Engineer: The target is small ribosomal subunit protein bS16 from Atribacterota: MAVKLRLTKIGRKHAPYYRIVAIDSQKARDGKPVEILGNYSPIVNPPLWSVNFDRIQYWLSNGATMSDKVKALLKQTERPGIE

The starting antibody Fv, with heavy (HC) and light (LC) chains each numbered sequentially, is: VH: EVQLQQSGPELVQPGASVKISCKTSGYTFTSSTIHWVKQSHGKSLEWIGGINPGDGETSYKQSFKDKATLTVDKSSSTAYMELNSLTSEDSAVYYCATRRFRYWGQGTLVTVSA VL: DILLTQSPAILSVSPGERVSFSCRASQSVNQVLHWFQQRINGSPRLLIEYADITLSGIPSRFSGSGSGTDFTLTINSVESEDIADYYCQQRKGDPPTFGSGTKLEIK

The two are predicted to dock like this:
């Protein structure tokens, strides 16, 4: 199983809300994720995110790759969200 | 602004114990593991252990299981590490860190006098 | 425990030069390899996560590369403020471990 960490947009056009997922890269893009790793809401101030970084590290330790959007999220250090 | 403020330097006798505090602010205390790291003078960093402030669950490097005890006080957003049965080999700077090692305390110097 | 070996122990370069730091793991850590800077009398500062993600607020002259067992931190044009010790850390295996460190000196 080739797992990739991705962001899935699940909010409305002017109220974007994202789910961070681990997904089998060989399945359809809208297929069921292997695990839901968190949520991210960029439009609130401060931005709200609830991310299970232990599970992100677990998947990366088991050979998962990251999309560019997940990498961009992980760069953020100076504005800690709630949770 | 996330801050981790550690207690001040300690000068202690061999065989004694010391308890170092790490007071946090600027983020939700229970959202991230608190890690403790040892740095002996002129040497590399060594992970001691970590504590989940939400449920108090701890993990330790094997060599520190009988040396260090990690606790938290949620009401004060403070983590603690107690080092027991001190010897000169325990003389080091000790750091707390959180948010996947993105924020560090200033370090606490522990000197065990002969 | 996963051993991280950094080489060389000391790098001595002139301002403006490109410098590379090596970190080798005793077994694969995939991409779960991070880089820290520690200035004299300072706390460690996280620079790079997961081998190649340079964090916000870190100067763009810092970059990381590698996967598996061989990793490199690069400063493409060294500045005097970069005088520090540099450490790699893995978090793939338990316990997390740090490398032996490389001291950067500026001529």
């Amino acid at each position: 199983m080739a797992v990739k960490l991705r962001l899935t947009k699940i909010g409305r056009k002017h109220a974007p809300y994202y789910r961070i997922v681990a997904i089998d890269s060989q399945k359809a893009r809208d297929g069921k994720p292997v695990e839901i790793l968190g949520n991210y809401s960029p439009i609130v101030n401060p931005p709200l995110w609830s991310v299970n970084f232990d599970r992100i590290q677990y998947w990366l330790s088991n050979g998962a790759t990251m999309s560019d959007k997940v990498k961009a999220l992980l760069k953020q250090t100076e504005r800690p969200g709630i949770e | 602004e996330v801050q981790l403020q550690q207690s001040g330097p300690e000068l202690v006798q061999p065989g004694a114990s010391v308890k170092i505090s790490c007071k946090t602010s600027g983020y939700t205390f229970t959202s991230s593991t608190i890690h403790w790291v040892k740095q002996s003078h002129g040497k590399s960093l060594e992970w001691i252990g970590g504590i989940n402030p939400g449920d108090g669950e701890t993990s330790y490097k094997q060599s520190f299981k009988d040396k260090a005890t990690l606790t938290v006080d949620k009401s004060s957003s403070t983590a603690y590490m107690e080092l027991n049965s001190l010897t000169s080999e325990d003389s080091a700077v000790y750091y707390c860190a959180t948010r996947r090692f993105r924020y560090w305390g200033q370090g606490t110097l522990v000197t065990v006098s002969a | 425990d996963i051993l991280l070996t950094q080489s060389p122990a000391i790098l001595s370069v002139s301002p403006g030069e490109r410098v590379s730091f090596s970190c080798r793991a005793s077994q694969s850590v995939n991409q779960v390899l991070h880089w820290f800077q520690q200035r004299i009398n300072g706390s460690p500062r996280l620079l790079i996560e997961y081998a190649d993600i340079t964090l916000s607020g870190i100067p763009s002259r810092f970059s990381g590369s590698g996967s598996g067992t061989d990793f490199t931190l690069t400063i493409n044009s060294v500045e005097s403020e970069d005088i520090a010790d540099y450490y790699c850390q893995q978090r793939k295996g338990d316990p997390p471990t740090f490398g032996s460190g490389t001291k950067l000196e500026i001529k």

Analyst: All structures and binding effects here are computed, not measured, and could be mistaken.

Engineer: Rank valine in place of both HC Arg102 and LC Tyr50 against the starting design, our reference. Which binds more strongly?

Analyst: The reference is predicted to, by far. Its Arg102 hydrogen-bonds to the backbone of target Leu74 and Gln76, and Tyr50 rests against target Leu60, Met66 and Leu74. The variant has no reliable pose. Valine probably lacks the reach for either job, though the blame cannot be divided.

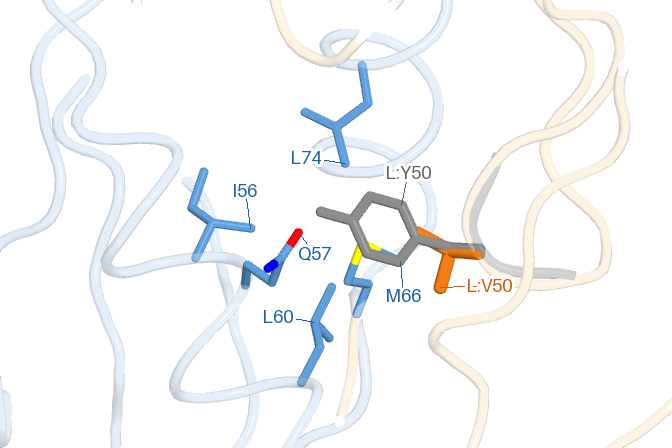
Valine (orange) in place of LC Tyr50 (gray), overlaid on the earlier pose near target Leu60, Met66 and Leu74 (blue). These views use one predicted model apiece and draw its polar contacts as dashes; the text goes by what most predictions agree on, which may be fewer bonds.

Engineer: Consider tryptophan in place of HC Tyr103 with leucine in place of LC Tyr50. Does that raise, lower or preserve binding?

Analyst: It lowers predicted binding sharply, leaving the placement uncertain. Tyr103 only grazes target Thr77 and Glu78. Leucine keeps position 50 hydrophobic but may cover less surface than the ring, although the bulkier tryptophan could also be responsible.

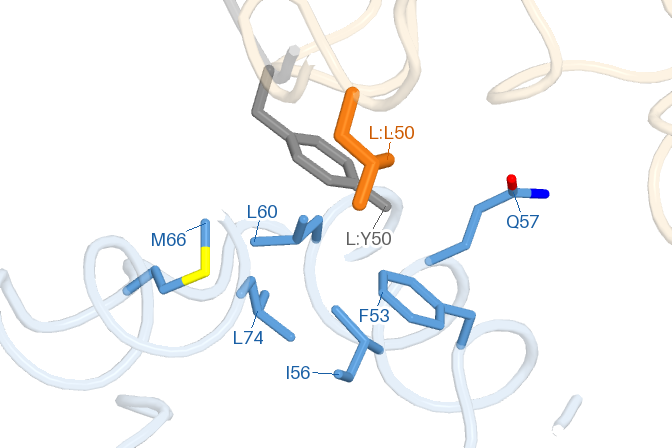
Leucine in place of LC Tyr50, with target Phe53, Leu60, Met66 and Leu74.

Engineer: Assess whether aspartate in place of both HC Gly56 and LC Gly93 damages binding.

Analyst: It doesn't; predicted binding is stable. Neither position holds a lasting target contact, before or after. HC Arg99 and Arg100 gain salt bridges to target Glu83, without net benefit, so the reference stays.

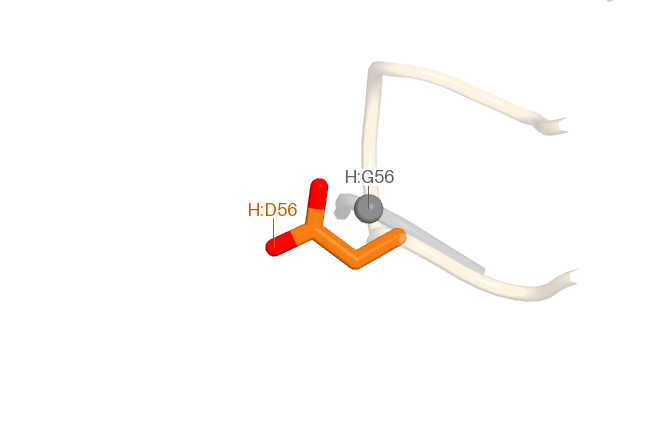
Aspartate in place of HC Gly56, with no target residue close enough to draw.

Engineer: Is asparagine in place of HC Arg99, with glutamate in place of LC Leu55, an upgrade?

Analyst: No, a predicted downgrade, with no dependable pose. In the reference, Arg99 brushes target Pro80 and Leu55 lies against target Lys75. Glutamate might seem a natural partner for lysine, but losing nonpolar packing, or the arginine's charge, may cost more.

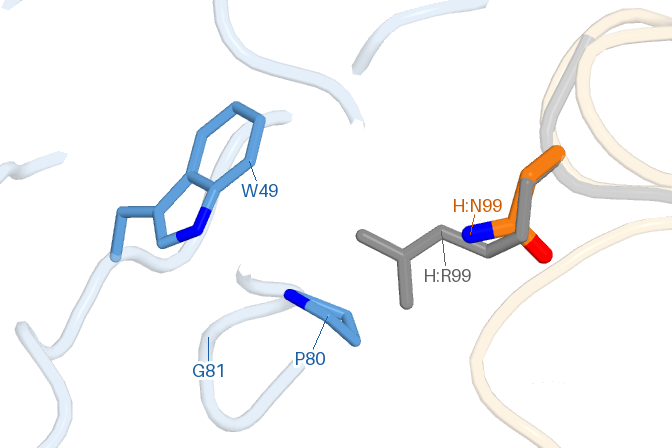
Asparagine in place of HC Arg99, overlaid on the earlier pose near target Trp49, Pro80 and Gly81.

Engineer: What follows from asparagine in place of HC Asp55 with lysine in place of LC Asn30?

Analyst: Decline, as predicted. Asp55 has no steady contact, whereas Asn30 hydrogen-bonds to the backbone of target Ser61. The variant cannot be placed with confidence; a long, charged lysine may fit poorly there.

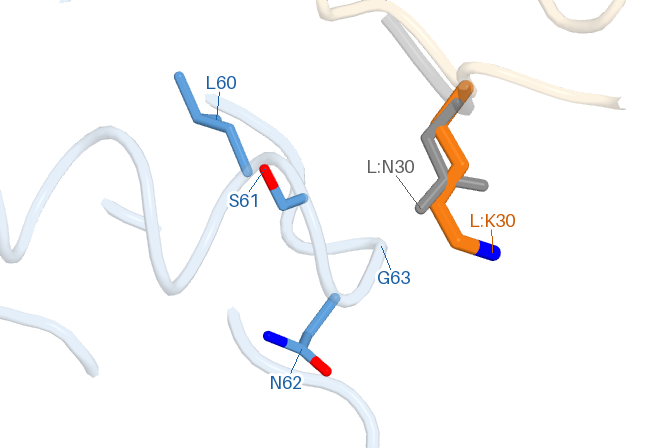
Lysine in place of LC Asn30, beside target Leu60, Ser61 and Asn62.

Engineer: Rank asparagine in place of HC Asp55 with glycine in place of LC Asn30 against the reference.

Analyst: The variant appears stronger in the predictions and becomes the reference. Asn55 makes no steady contact, and Gly30 gives up the hydrogen bond, just skimming target Leu60 and Ser61. HC Ser31 and Thr33 gain backbone bonds to target Gly81, while some contacts elsewhere loosen, including HC Arg102 with target Gln76. The previous step shares Asn55, so glycine evidently suits position 30 better than lysine, perhaps by leaving room.

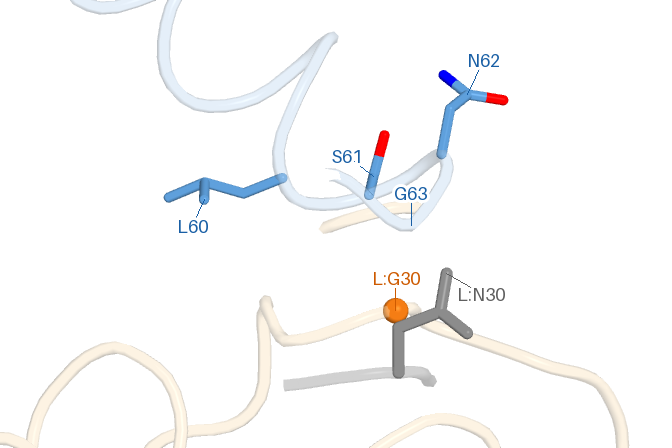
Glycine in place of LC Asn30, beside target Leu60, Ser61 and Asn62.

Engineer: Consider leucine in place of HC Arg99 with serine in place of LC Gly30. Which way does binding go?

Analyst: Steeply down in the model, with no settled pose. Arg99 now forms a salt bridge with target Glu78 and leans on Pro80, and leucine cannot supply that charge. Serine may also crowd the spot beside target Leu60 and Ser61.

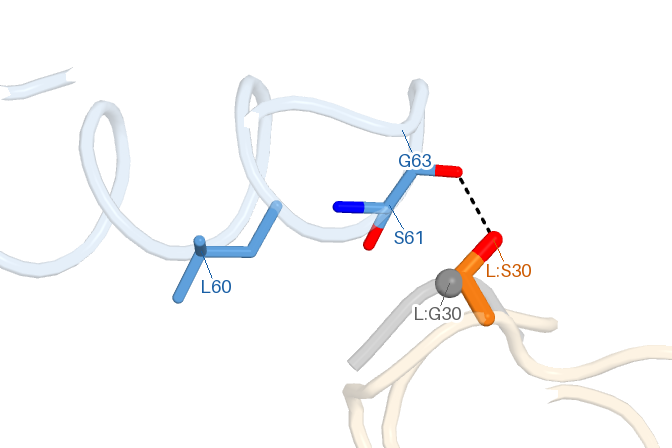
Serine in place of LC Gly30, near target Leu60, Ser61 and Gly63.

Engineer: Assess whether lysine in place of LC Asp94 with threonine in place of LC Pro95 damages binding.

Analyst: It doesn't; predicted binding improves, and both mutations join the reference. Neither position steadily touches the target in either design. HC Arg99 gains hydrogen bonds to the backbone of target Glu78 and Arg79, and HC Arg102 settles against target Thr77. The effect looks indirect, perhaps through loop shape or charge.

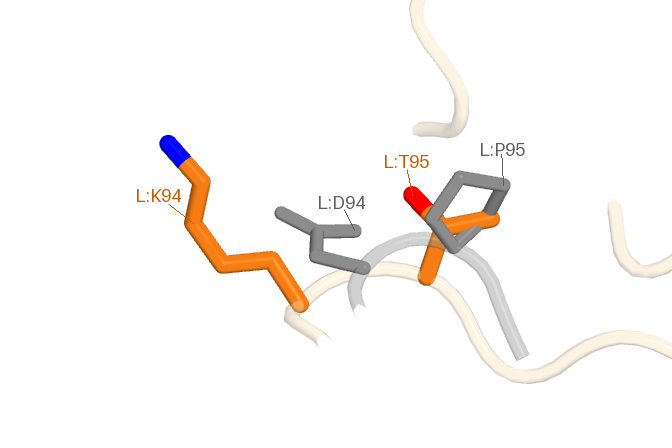
Lysine in place of LC Asp94 and threonine in place of LC Pro95, with no target residue near enough to draw.

Engineer: Is serine in place of HC Arg102, with proline in place of LC Leu55, an upgrade?

Analyst: No, more of a predicted sidegrade, so the reference holds. Ser102 trades packing on target Thr77 for a hydrogen bond and packing with target Arg79. Pro55 only grazes target Lys75, where leucine sits snugly. LC Arg91 gains a salt bridge to target Glu83, but HC bonds to target Glu78 disappear.

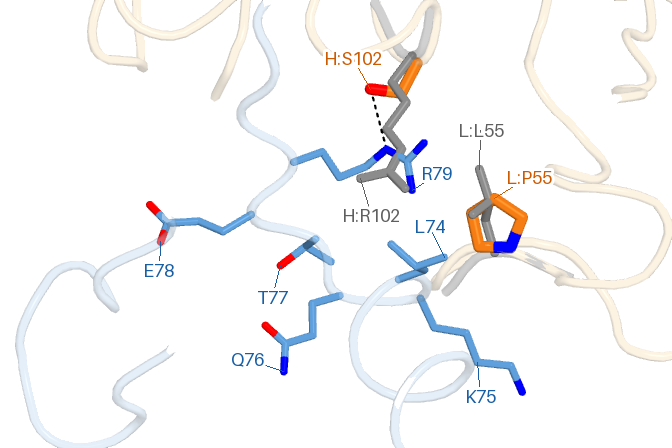
Serine in place of HC Arg102 and proline in place of LC Leu55, with target Lys75, Thr77 and Arg79.

Engineer: Give a verdict on the binding effect of serine in place of HC Arg102 alone.

Analyst: None, by prediction, and it is not kept. Serine again engages target Arg79, and HC Arg100 bonds to the backbone of target Pro80, apparently offsetting the lost bonds to target Glu78 and Glu83. Arginine therefore seems dispensable at 102, and the previous step's proline makes little difference alongside this serine.

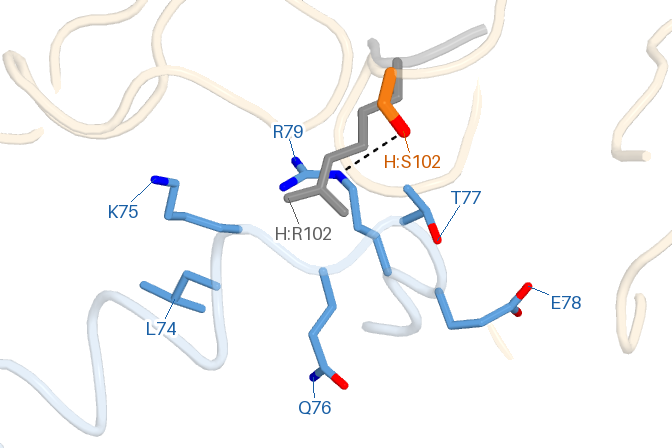
Serine in place of HC Arg102, with target Leu74, Thr77 and Arg79.

Engineer: Rank glutamate in place of LC Ile53 against the reference.

Analyst: The reference is predicted to bind far more strongly. Ile53 nestles among target Met66, Lys71, Leu74 and Lys75, while the variant finds no convincing pose. Despite the two lysines, this site probably offers mostly nonpolar surface, including their hydrocarbon stems, where burying a carboxylate is costly.

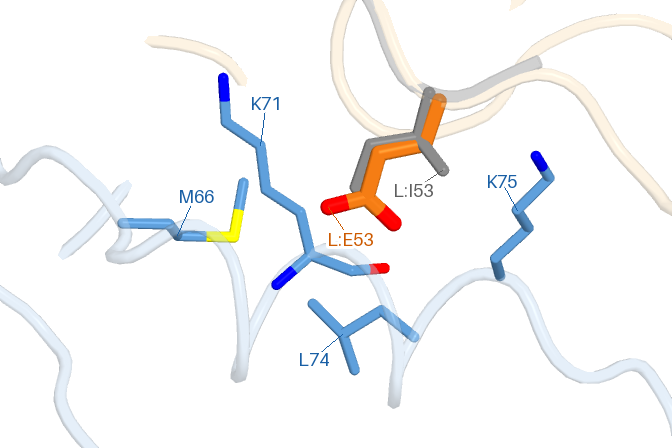
Glutamate in place of LC Ile53, overlaid on the earlier pose among target Met66, Lys71, Leu74 and Lys75.

Engineer: Consider asparagine in place of LC Tyr50. Does it raise, lower or preserve binding?

Analyst: It lowers predicted binding. Tyrosine hydrogen-bonds to target Gln57 and packs against Gln57, Leu60 and Leu74; asparagine retains only Leu60. HC His35 also loses target Glu83. This lone mutation suggests that a small polar group cannot replace the ring's broad coverage.

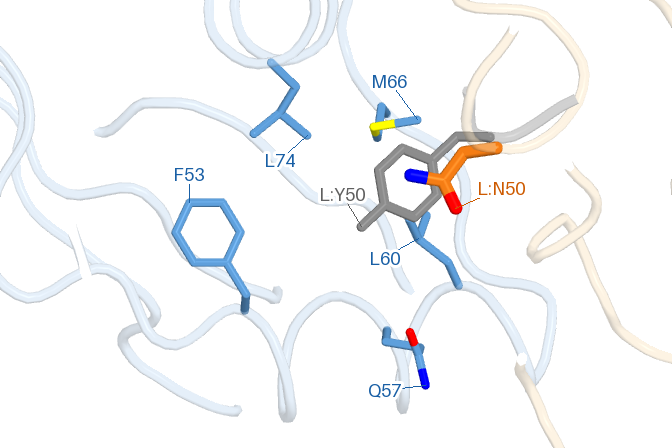
Asparagine in place of LC Tyr50, with target Gln57, Leu60 and Leu74.

Engineer: Assess whether aspartate in place of LC Tyr50 damages binding.

Analyst: It does; predicted binding suffers badly, and no trustworthy pose emerges. Aspartate is about the size of asparagine, so the larger loss probably comes from putting a charge against the target's leucines.

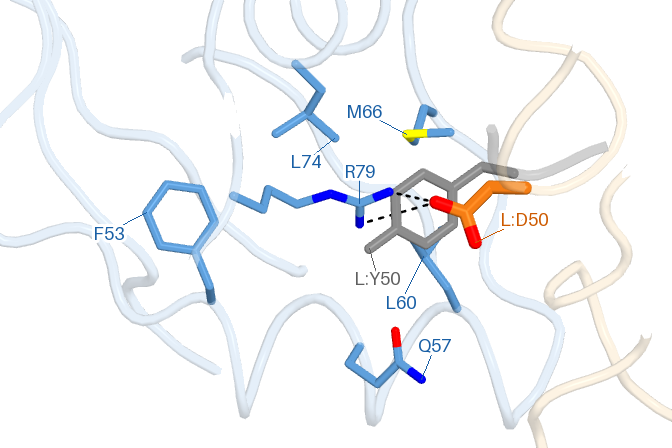
Aspartate in place of LC Tyr50, with target Gln57, Leu60, Met66 and Leu74.

Engineer: Is methionine in place of HC Ile34 an upgrade?

Analyst: Yes, a predicted upgrade, and the new reference. Neither residue has a steady target contact, and HC Arg99 and Tyr103 actually lose hydrogen bonds to target Glu78. The contacts do not explain this gain.

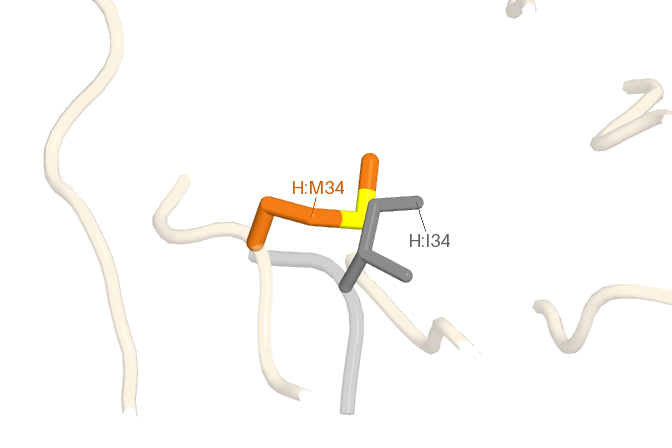
Methionine in place of HC Ile34, with no target residue within drawing range.

Engineer: What comes of phenylalanine in place of LC Val32 with methionine in place of LC Ile53?

Analyst: Decline, and a large one in the model. Val32 fits against target Gln57, Leu60 and Ser61, and Ile53 against the patch around target Leu74. The variant's pose is unresolved. Both replacements are hydrophobic, so shape probably matters at one or both sites.

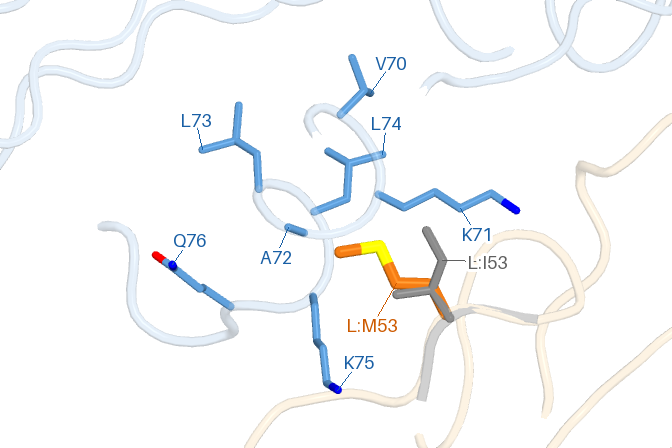
Methionine in place of LC Ile53, overlaid on the earlier pose near target Lys71, Leu74 and Lys75.

Engineer: Rank glycine in place of HC Arg102 with alanine in place of LC Val29 against the reference.

Analyst: The reference is expected to bind more strongly. Arg102 bonds to the backbone of target Leu74 and packs against Thr77, whereas glycine merely brushes target Arg79. Position 29 grazes target Leu60 and Ser61 either way. Glycine lacks serine's compensating hydrogen bond, which may matter, but alanine could also unsettle its own loop.

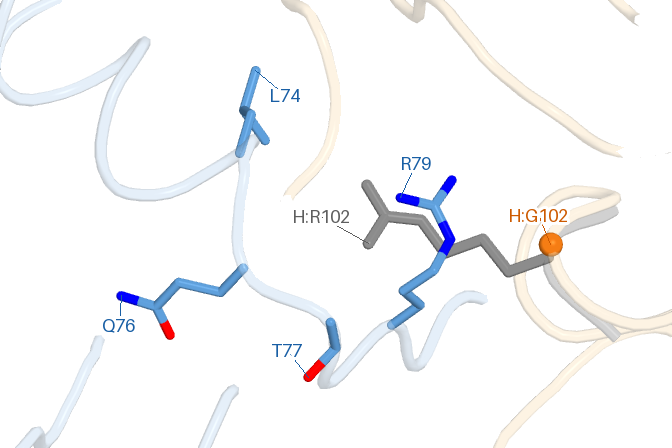
Glycine in place of HC Arg102, with target Leu74, Thr77 and Arg79.

Engineer: Consider glutamine in place of HC Arg102 with methionine in place of LC Tyr50. What happens to binding?

Analyst: It is predicted to fall sharply. Gln102 swaps arginine's contacts for hydrogen bonds to target Arg79 and the Thr77 backbone. Met50 touches only target Leu60, whereas tyrosine here spans Phe53, Gln57, Leu60, Met66 and Leu74. That loss is the likelier cause, though this pair does not isolate it.

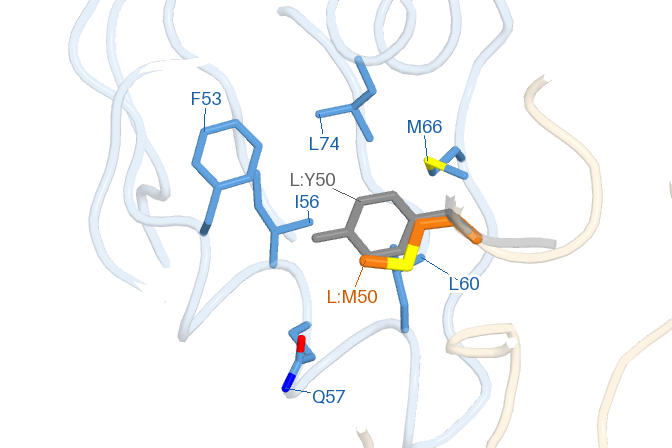
Methionine in place of LC Tyr50, with target Phe53, Gln57, Leu60, Met66 and Leu74.

Engineer: Which design comes out best overall?

Analyst: The one carrying HC Met34 and Asn55 with LC Gly30, Lys94 and Thr95: VH: EVQLQQSGPELVQPGASVKISCKTSGYTFTSSTMHWVKQSHGKSLEWIGGINPGNGETSYKQSFKDKATLTVDKSSSTAYMELNSLTSEDSAVYYCATRRFRYWGQGTLVTVSA VL: DILLTQSPAILSVSPGERVSFSCRASQSVGQVLHWFQQRINGSPRLLIEYADITLSGIPSRFSGSGSGTDFTLTINSVESEDIADYYCQQRKGKTPTFGSGTKLEIK

It is predicted to bind far better than the start, with moderate confidence in its interface.

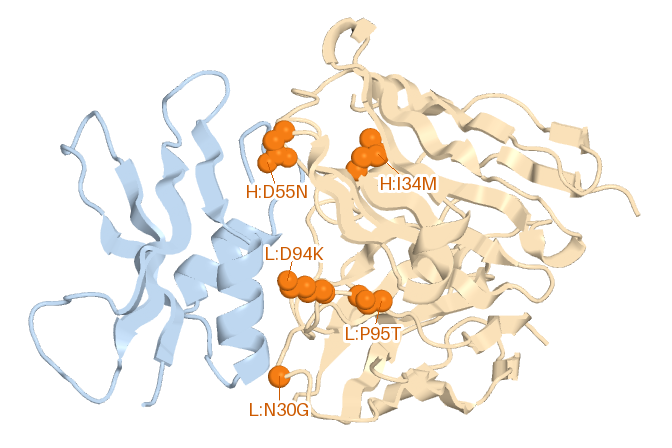
The final complex, with the target pale blue, the binder pale orange and the side chains changed from the start as orange spheres.

Engineer: What does this target want from a binder?

Analyst: The predictions favor tyrosine at LC 50, covering the hydrophobic patch around target Leu60, Met66 and Leu74 and hydrogen-bonding to Gln57, flanked by compact, branched LC Val32 and Ile53. At the edge, LC Asp52 pairs with target Lys71, and LC Ser56 bonds to the target's Lys75 backbone. HC Arg99 and Arg100 supply positive charge for target Glu83, while HC 102 accepts arginine or serine.

They favor glycine over lysine at LC 30, and the retained mutations all lie at or beyond the interface's rim. They disfavor shrinking LC Tyr50 or putting an acid at LC 50 or 53, even with target lysines nearby.